Interviewer: A glutamate on a helix of the target, a phosphotransferase from Pseudomonadota, faces a loop of our 70-residue minibinder.

The target sequence is MNTQTIPFSGLTPDTILAAVDSVGLLSDGRLLALNSYENRVYQVGIENAAPIIVKFYRPERWSDAAILEEHAFLAELADSELPITPALSFDGHTLFYCAGFRFALFPKQKWTRTRNSRLRNL

The starting binder is MSRLRPGDVVVARNPRGVRVVVAVKETPEAIHYEVATESGDYFSSAPVTREEFERALRWLREQGYIPPEQ

Co-folded model of the target and the binder:
């Protein structure tokens, strides 16, 4: 009986932090797993900045082109009339690889009435 | 007849066939969107006024990303 490939095998805390650092951010070691259906989503603390959201896409579920077209559509909507937050861009790219995992980064969702997650700097 | 209300769901689709689902939510303080993509992105908009919401719908219709108002 062959063991099947387990999605996200090897997506360890060290790998998650390394992925965030690989785009030029300075992670501070804080890591919180968030609910996700097919993907793996984490809030990652950033040195002297607000935490960010990193999303690791399930391997082989969507093509890179499909993900990038989705990123582009959300960016267009956000730039126009919808007050939404698109994927963060680093050096003109929104989709990245680290240790064989694909990921994108998002700002932590911002709205003015959810204050408890913002109080850490008081 | 084509006005959206809190609780309504709209599917925006661009010419390349990319879908984004937009749900209108109302809280005691504000109206906002909850947005979902096929790749499993999910987020809430910042609060918006009724005017801002209706302007966004007109823009989406003008682009052809959602059906015409009818």

What surrounds that glutamate?

Designer: That is target E70, hydrogen-bonded to binder T37, E38 and S39. Nearby, the binder's strands and helix cover a nonpolar patch formed by target F73, L74, L77, L82 and P83. All structures and binding effects here are predictions from modelled interfaces, with nothing measured. Each variant is built on and compared with the reference, the best design so far.

Interviewer: What does the binder mutation R13L do?

Designer: Predicted binding is essentially unchanged, so the start remains the reference. Arginine and leucine at this first-strand position both only graze target F73, which suggests neither contributes much.

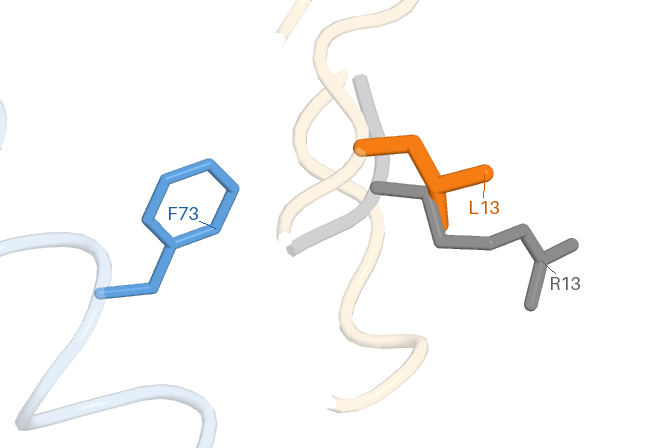
R13L beside target F73, with the old side chain gray, the new one orange and the target blue. Here and below, any dashes link polar atoms that lie close in one sampled model; the text follows the consensus of the predictions, so the two can differ.

Interviewer: And E38V+F43Y?

Designer: That pair weakens predicted binding. In the reference loop, the backbone of binder E38 bonds to target E70, while binder F43 rests against target L74 and I84. The variant cannot be placed reliably, so its contacts are unknown. Branched valine might strain the loop, or tyrosine's hydroxyl might suit those nonpolar neighbours poorly.

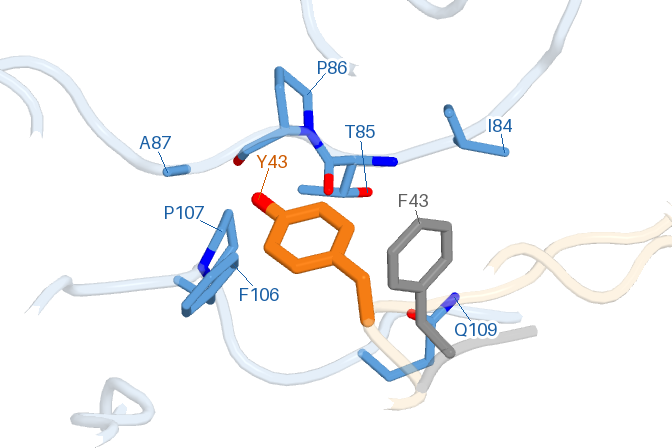
F43Y laid onto the reference pose, near target I84, T85 and F106.

Interviewer: How does V35I+S39N+R55Q fare?

Designer: Predicted binding is weaker. Binder S39 hydrogen-bonds to target K55 and E70 while nestling against Y57 and W62, where asparagine may be too large. Glutamine cannot keep the salt bridge from binder helix residue R55 to target E81, and binder V35 only brushes the target. With the variant's placement uncertain, the causes stay unresolved.

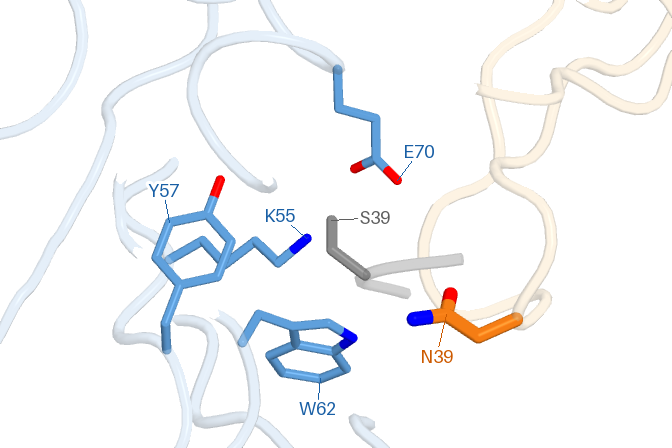
S39N laid onto the reference pose, among target K55, Y57, W62 and E70.

Interviewer: What about R16L+D41E+L60V?

Designer: It is predicted to bind more weakly. The reference has salt bridges from binder R16 to target E69 and from binder D41 to target K55, and binder L60 touches target L82. These mutations remove a charge, push another outward and shorten a nonpolar side chain. Any could matter, and no dependable pose distinguishes them.

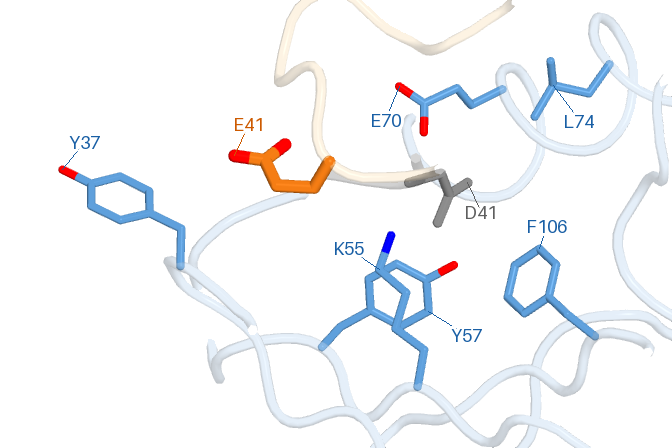
D41E laid onto the reference pose, near target K55, E70 and F106.

Interviewer: What happens with F43W alone?

Designer: Predicted binding stays about level, and the mutation is not kept. Phenylalanine lies against target L74 and I84, whereas tryptophan lies against target K110. The larger ring apparently trades one patch for another of similar value.

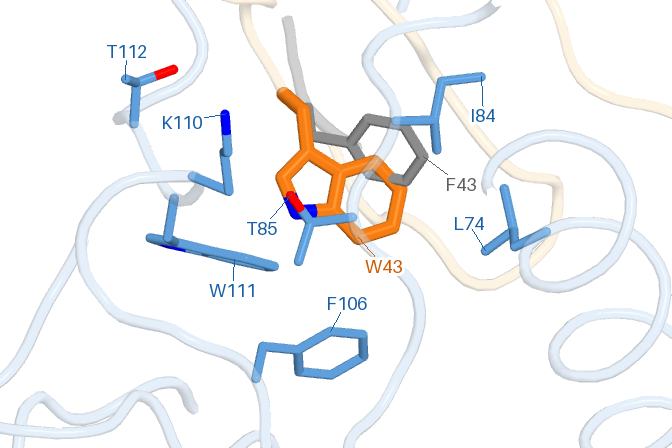
F43W with target L74, I84 and K110.

Interviewer: And V18H+E38L?

Designer: Weaker binding is predicted. Binder V18, on the second strand, fits against target E69, E70 and F73, where a bigger, more polar histidine may sit badly. Binder E38 bonds through its backbone, so leucine's effect is harder to guess. The new contacts are too uncertain to settle it.

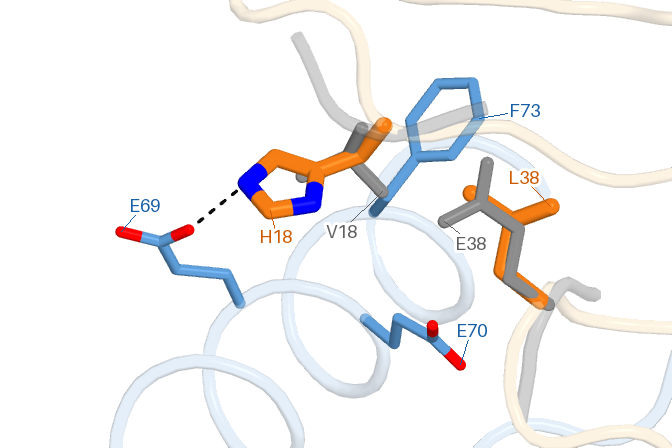
V18H+E38L beside target E69, E70 and F73.

Interviewer: What comes of V20F+F43L?

Designer: Predicted binding becomes much weaker. Binder V20, also on the second strand, meets target F73, L74 and L77. Phenylalanine could crowd that helix face, while leucine removes the aromatic ring from binder position 43. Both explanations are tentative, since the variant has no clear placement.

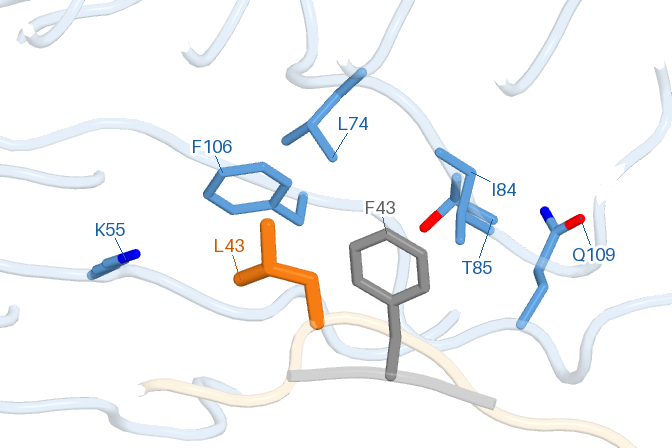
F43L near target L74, I84 and F106.

Interviewer: How about T37H?

Designer: On its own, it weakens predicted binding. The loop threonine offers a hydroxyl to target E70 and nonpolar surface to target L74. Histidine yields no trustworthy pose, and I infer that its ring cannot do both jobs in the same space.

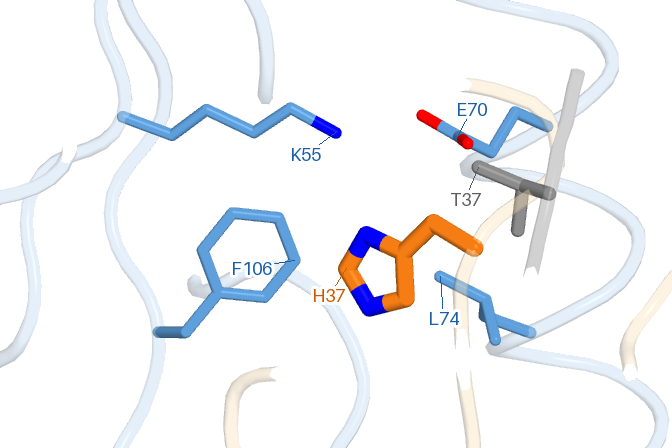
T37H among target K55, E70, L74 and F106.

Interviewer: What does R16Y+L60V give?

Designer: Much weaker predicted binding. Tyrosine lacks the charge that pairs binder R16 with target E69, and valine on the binder helix may fall short of target L82. The modelled arrangement is unreliable, and neither mutation is isolated.

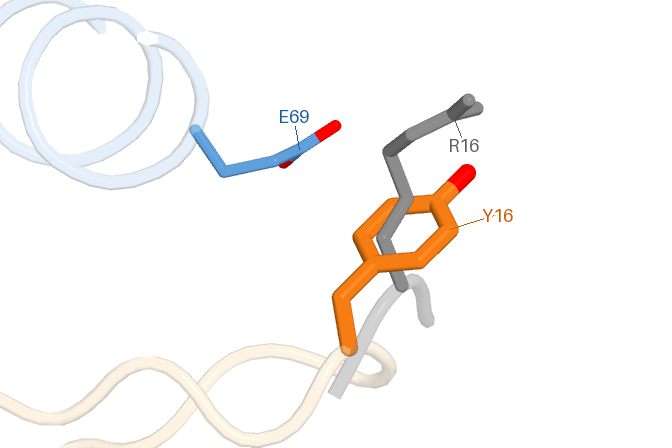
R16Y beside target E69.

Interviewer: And G40I+A46G?

Designer: This variant is predicted to bind far more weakly. Binder G40 only skims target N39 and K55, as binder A46 does target P83, so those contacts explain little, and the new ones are undetermined. Perhaps the loop needs glycine's small size and backbone freedom, while an added glycine loosens the fourth strand.

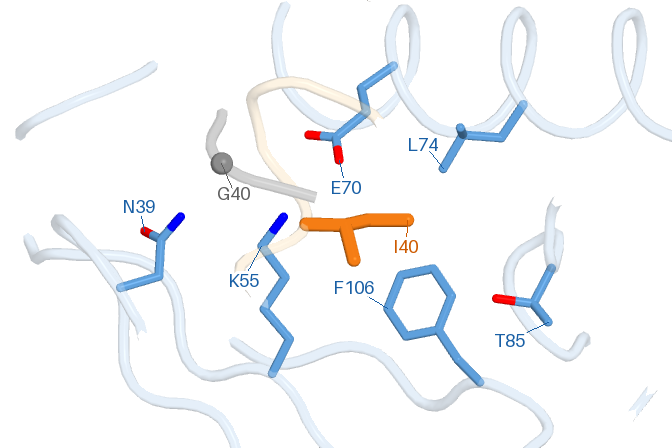
G40I near target N39, K55 and E70.

Interviewer: Where does F43M+Y65N land?

Designer: Its predicted binding is weaker. Binder Y65, in the loop after the helix, covers target F73, E76 and L77 and hydrogen-bonds to E76. Both mutations remove an aromatic ring from the interface, plausibly costing nonpolar contact, though no firm pose confirms that.

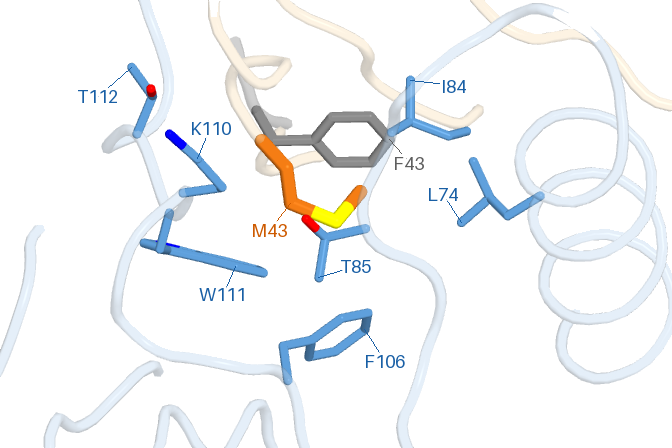
F43M with target L74, I84 and K110.

Interviewer: What about R13E+S45T?

Designer: Predicted binding is stronger, and this becomes the reference. The contacts don't show why: binder position 13 still only grazes target F73, and threonine on the fourth strand touches target P83 less than serine does. Threonine's preference for strands might help, but neither mutation can take sole credit.

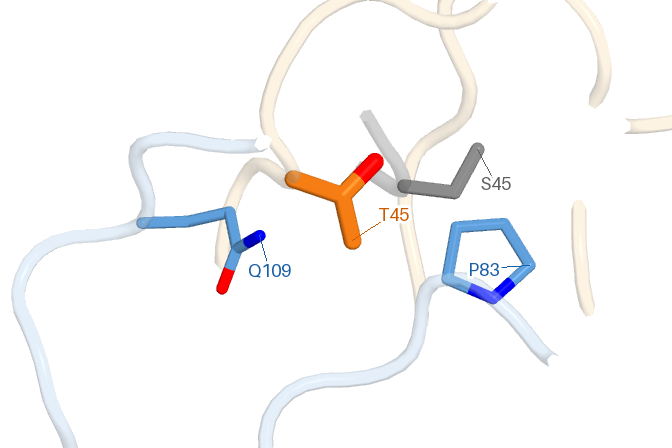
S45T beside target P83 and Q109.

Interviewer: And Y65F?

Designer: It strengthens predicted binding and is carried forward. Removing the hydroxyl gives up the hydrogen bond to target E76, but the ring keeps touching target F73 and E76 and reaches L77, which tyrosine no longer does in the R13E+S45T design. Elsewhere, binder R55 gains contact with target E81, and binder W59 loses target L82. Nonpolar fit seems worth more here than that hydrogen bond, which water could replace.

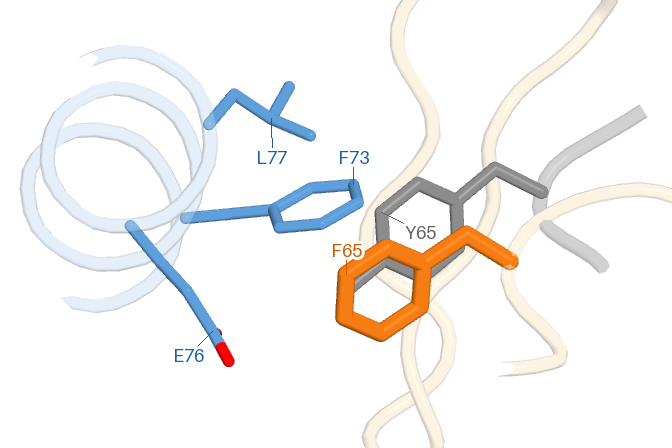
Y65F against target F73, E76 and L77.

Interviewer: How does A12S+E29D+Y33R do?

Designer: Predicted binding weakens sharply. Binder A12 touches target F73, binder Y33 on the third strand lies over target L82 and P83, and binder E29 has no consistent partner. No credible pose emerges, but bringing a hydroxyl and a charge to nonpolar patches is a likely cost.

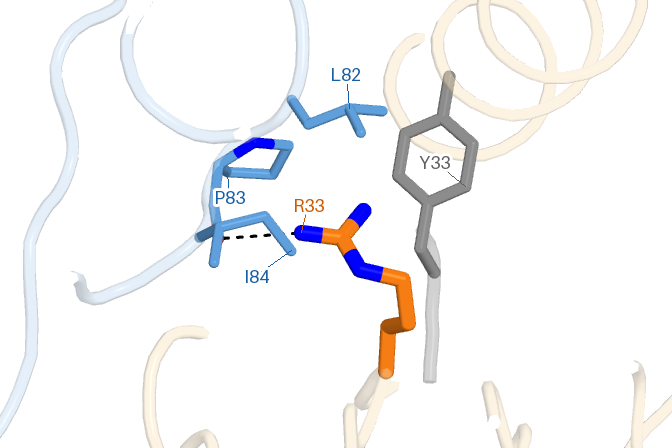
Y33R near target L82, P83 and I84.

Interviewer: What follows from R16Q+A30S+F43V?

Designer: Far weaker binding is predicted. Glutamine still touches target E69, but without the salt bridge. Binder F43 leans on target K110 in this reference, and valine hardly reaches that region. Binder position 30 stays off the interface. Also lost are binder A12's contact with target F73, V20's with target L74 and D41's salt bridge to target K55. The missing charge and ring may both contribute.

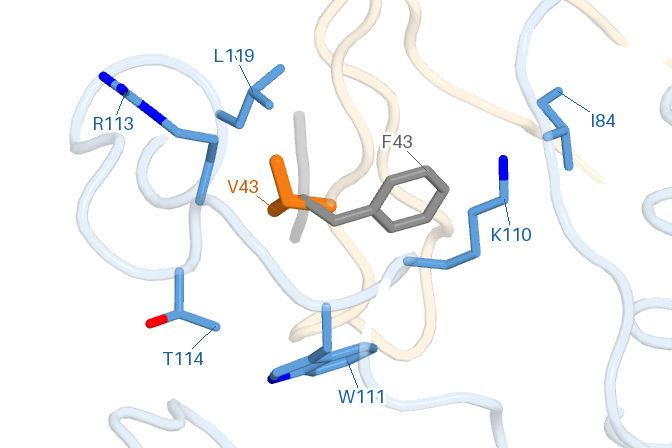
F43V near target K110, W111 and R113.

Interviewer: And T37R?

Designer: Predicted binding is much weaker. Arginine could in principle pair with target E70, yet the variant finds no convincing placement. As with histidine, a larger side chain probably overfills the space threonine occupies between target E70 and L74.

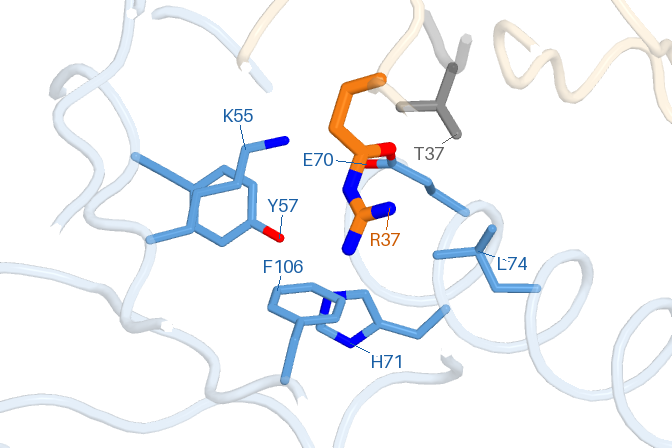
T37R among target K55, E70 and L74.

Interviewer: What does Y33F+P47E+W59F do?

Designer: It gives stronger predicted binding and becomes the reference. The pose shifts, with binder ring 33 moving from target L82 and P83 to P83 and I84. Binder F59 keeps tryptophan's contact with target S80 and adds L82. Binder position 47, previously without a steady partner, now brushes target W111 and R113.

In the loop, binder G40 gains a backbone hydrogen bond to target K55, while binder D41 meets target S36 and bonds to the backbone of target Y37. Smaller rings may permit this reseating, though the mutations aren't separated. The same binder A12, V20 and D41 contacts disappear as in R16Q+A30S+F43V, so those seem replaceable.

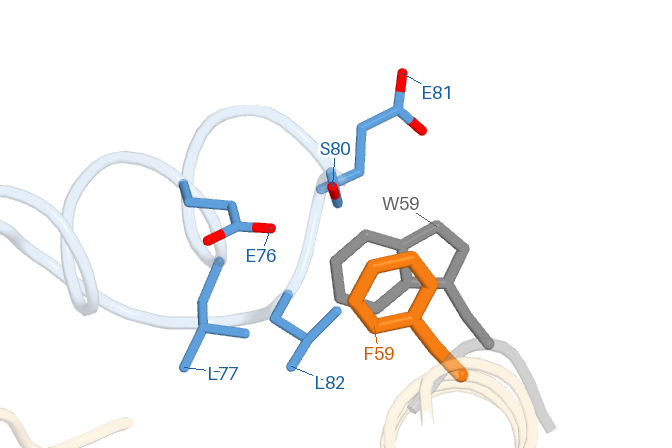
W59F with target L77, S80 and L82.

Interviewer: How about N14M+F33W+S39Y?

Designer: The prediction is for much weaker binding. Binder N14 touches target F73, binder F33 covers target P83 and I84, and binder S39 bonds to target K55 and E70. Every replacement is larger. Tyrosine seems especially hard to fit into serine's niche, but without a reliable pose that remains inference.

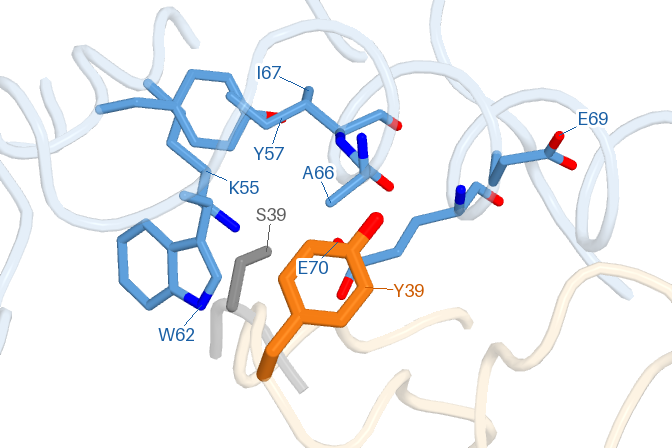
S39Y laid onto the reference pose, among target K55, Y57, W62 and E70.

Interviewer: And E47K+A56H+F59L?

Designer: Predicted binding is weaker, so the reference stands. Lysine loses glutamate's light touch on target W111 and R113, possibly repelled by the arginine. On the binder helix, histidine adds target P83 to alanine's contact with L82, but leucine loses target L82 and scarcely reaches S80. Binder Y42 moves from target I53 to L74 and the T85 backbone, and binder V18 and E38 draw away from target E70. The gains apparently fail to offset the losses.

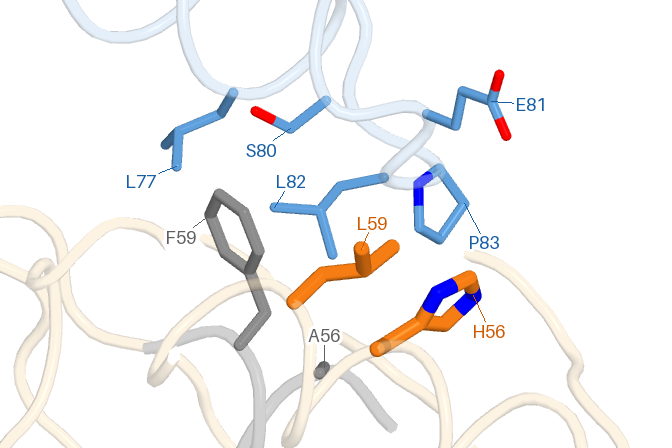
A56H+F59L beside target S80, L82 and P83.

Interviewer: Which design comes out best overall?

Designer: The one carrying R13E+Y33F+S45T+P47E+W59F+Y65F, predicted to bind much more strongly than the start, with a confidently modelled interface.

Its sequence is MSRLRPGDVVVAENPRGVRVVVAVKETPEAIHFEVATESGDYFSTAEVTREEFERALRFLREQGFIPPEQ

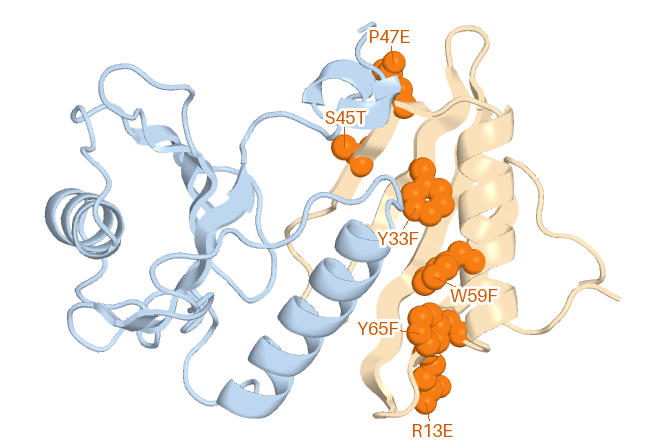
The whole final complex, with the target pale blue, the binder pale orange and side chains that differ from the start as orange spheres.

Interviewer: So what does this target want from a binder?

Designer: The predictions favor a compact polar loop at target E70 and K55, with small hydroxyl side chains at binder 37 and 39 and glycine at 40. Binder D41 bonds to the backbone of target Y37, E38 and N39, and binder Y42 and S44 to that of target P107 and T85, respectively.

Beside that loop, they favor moderately sized nonpolar groups: binder V18, V20 and F65 around target F73, and binder F33, A56, F59 and L60 along target L82 to I84. Opposite charges complete the interface, pairing binder R16 with target E69 and binder E52 with target R113.

They disfavor bulk at binder 37 most clearly. Enlarging binder 18, 20, 39 or 40, charging 33, neutralizing 16 or removing the ring at 43 also accompanies weaker predicted binding, although that evidence comes only from combined mutations.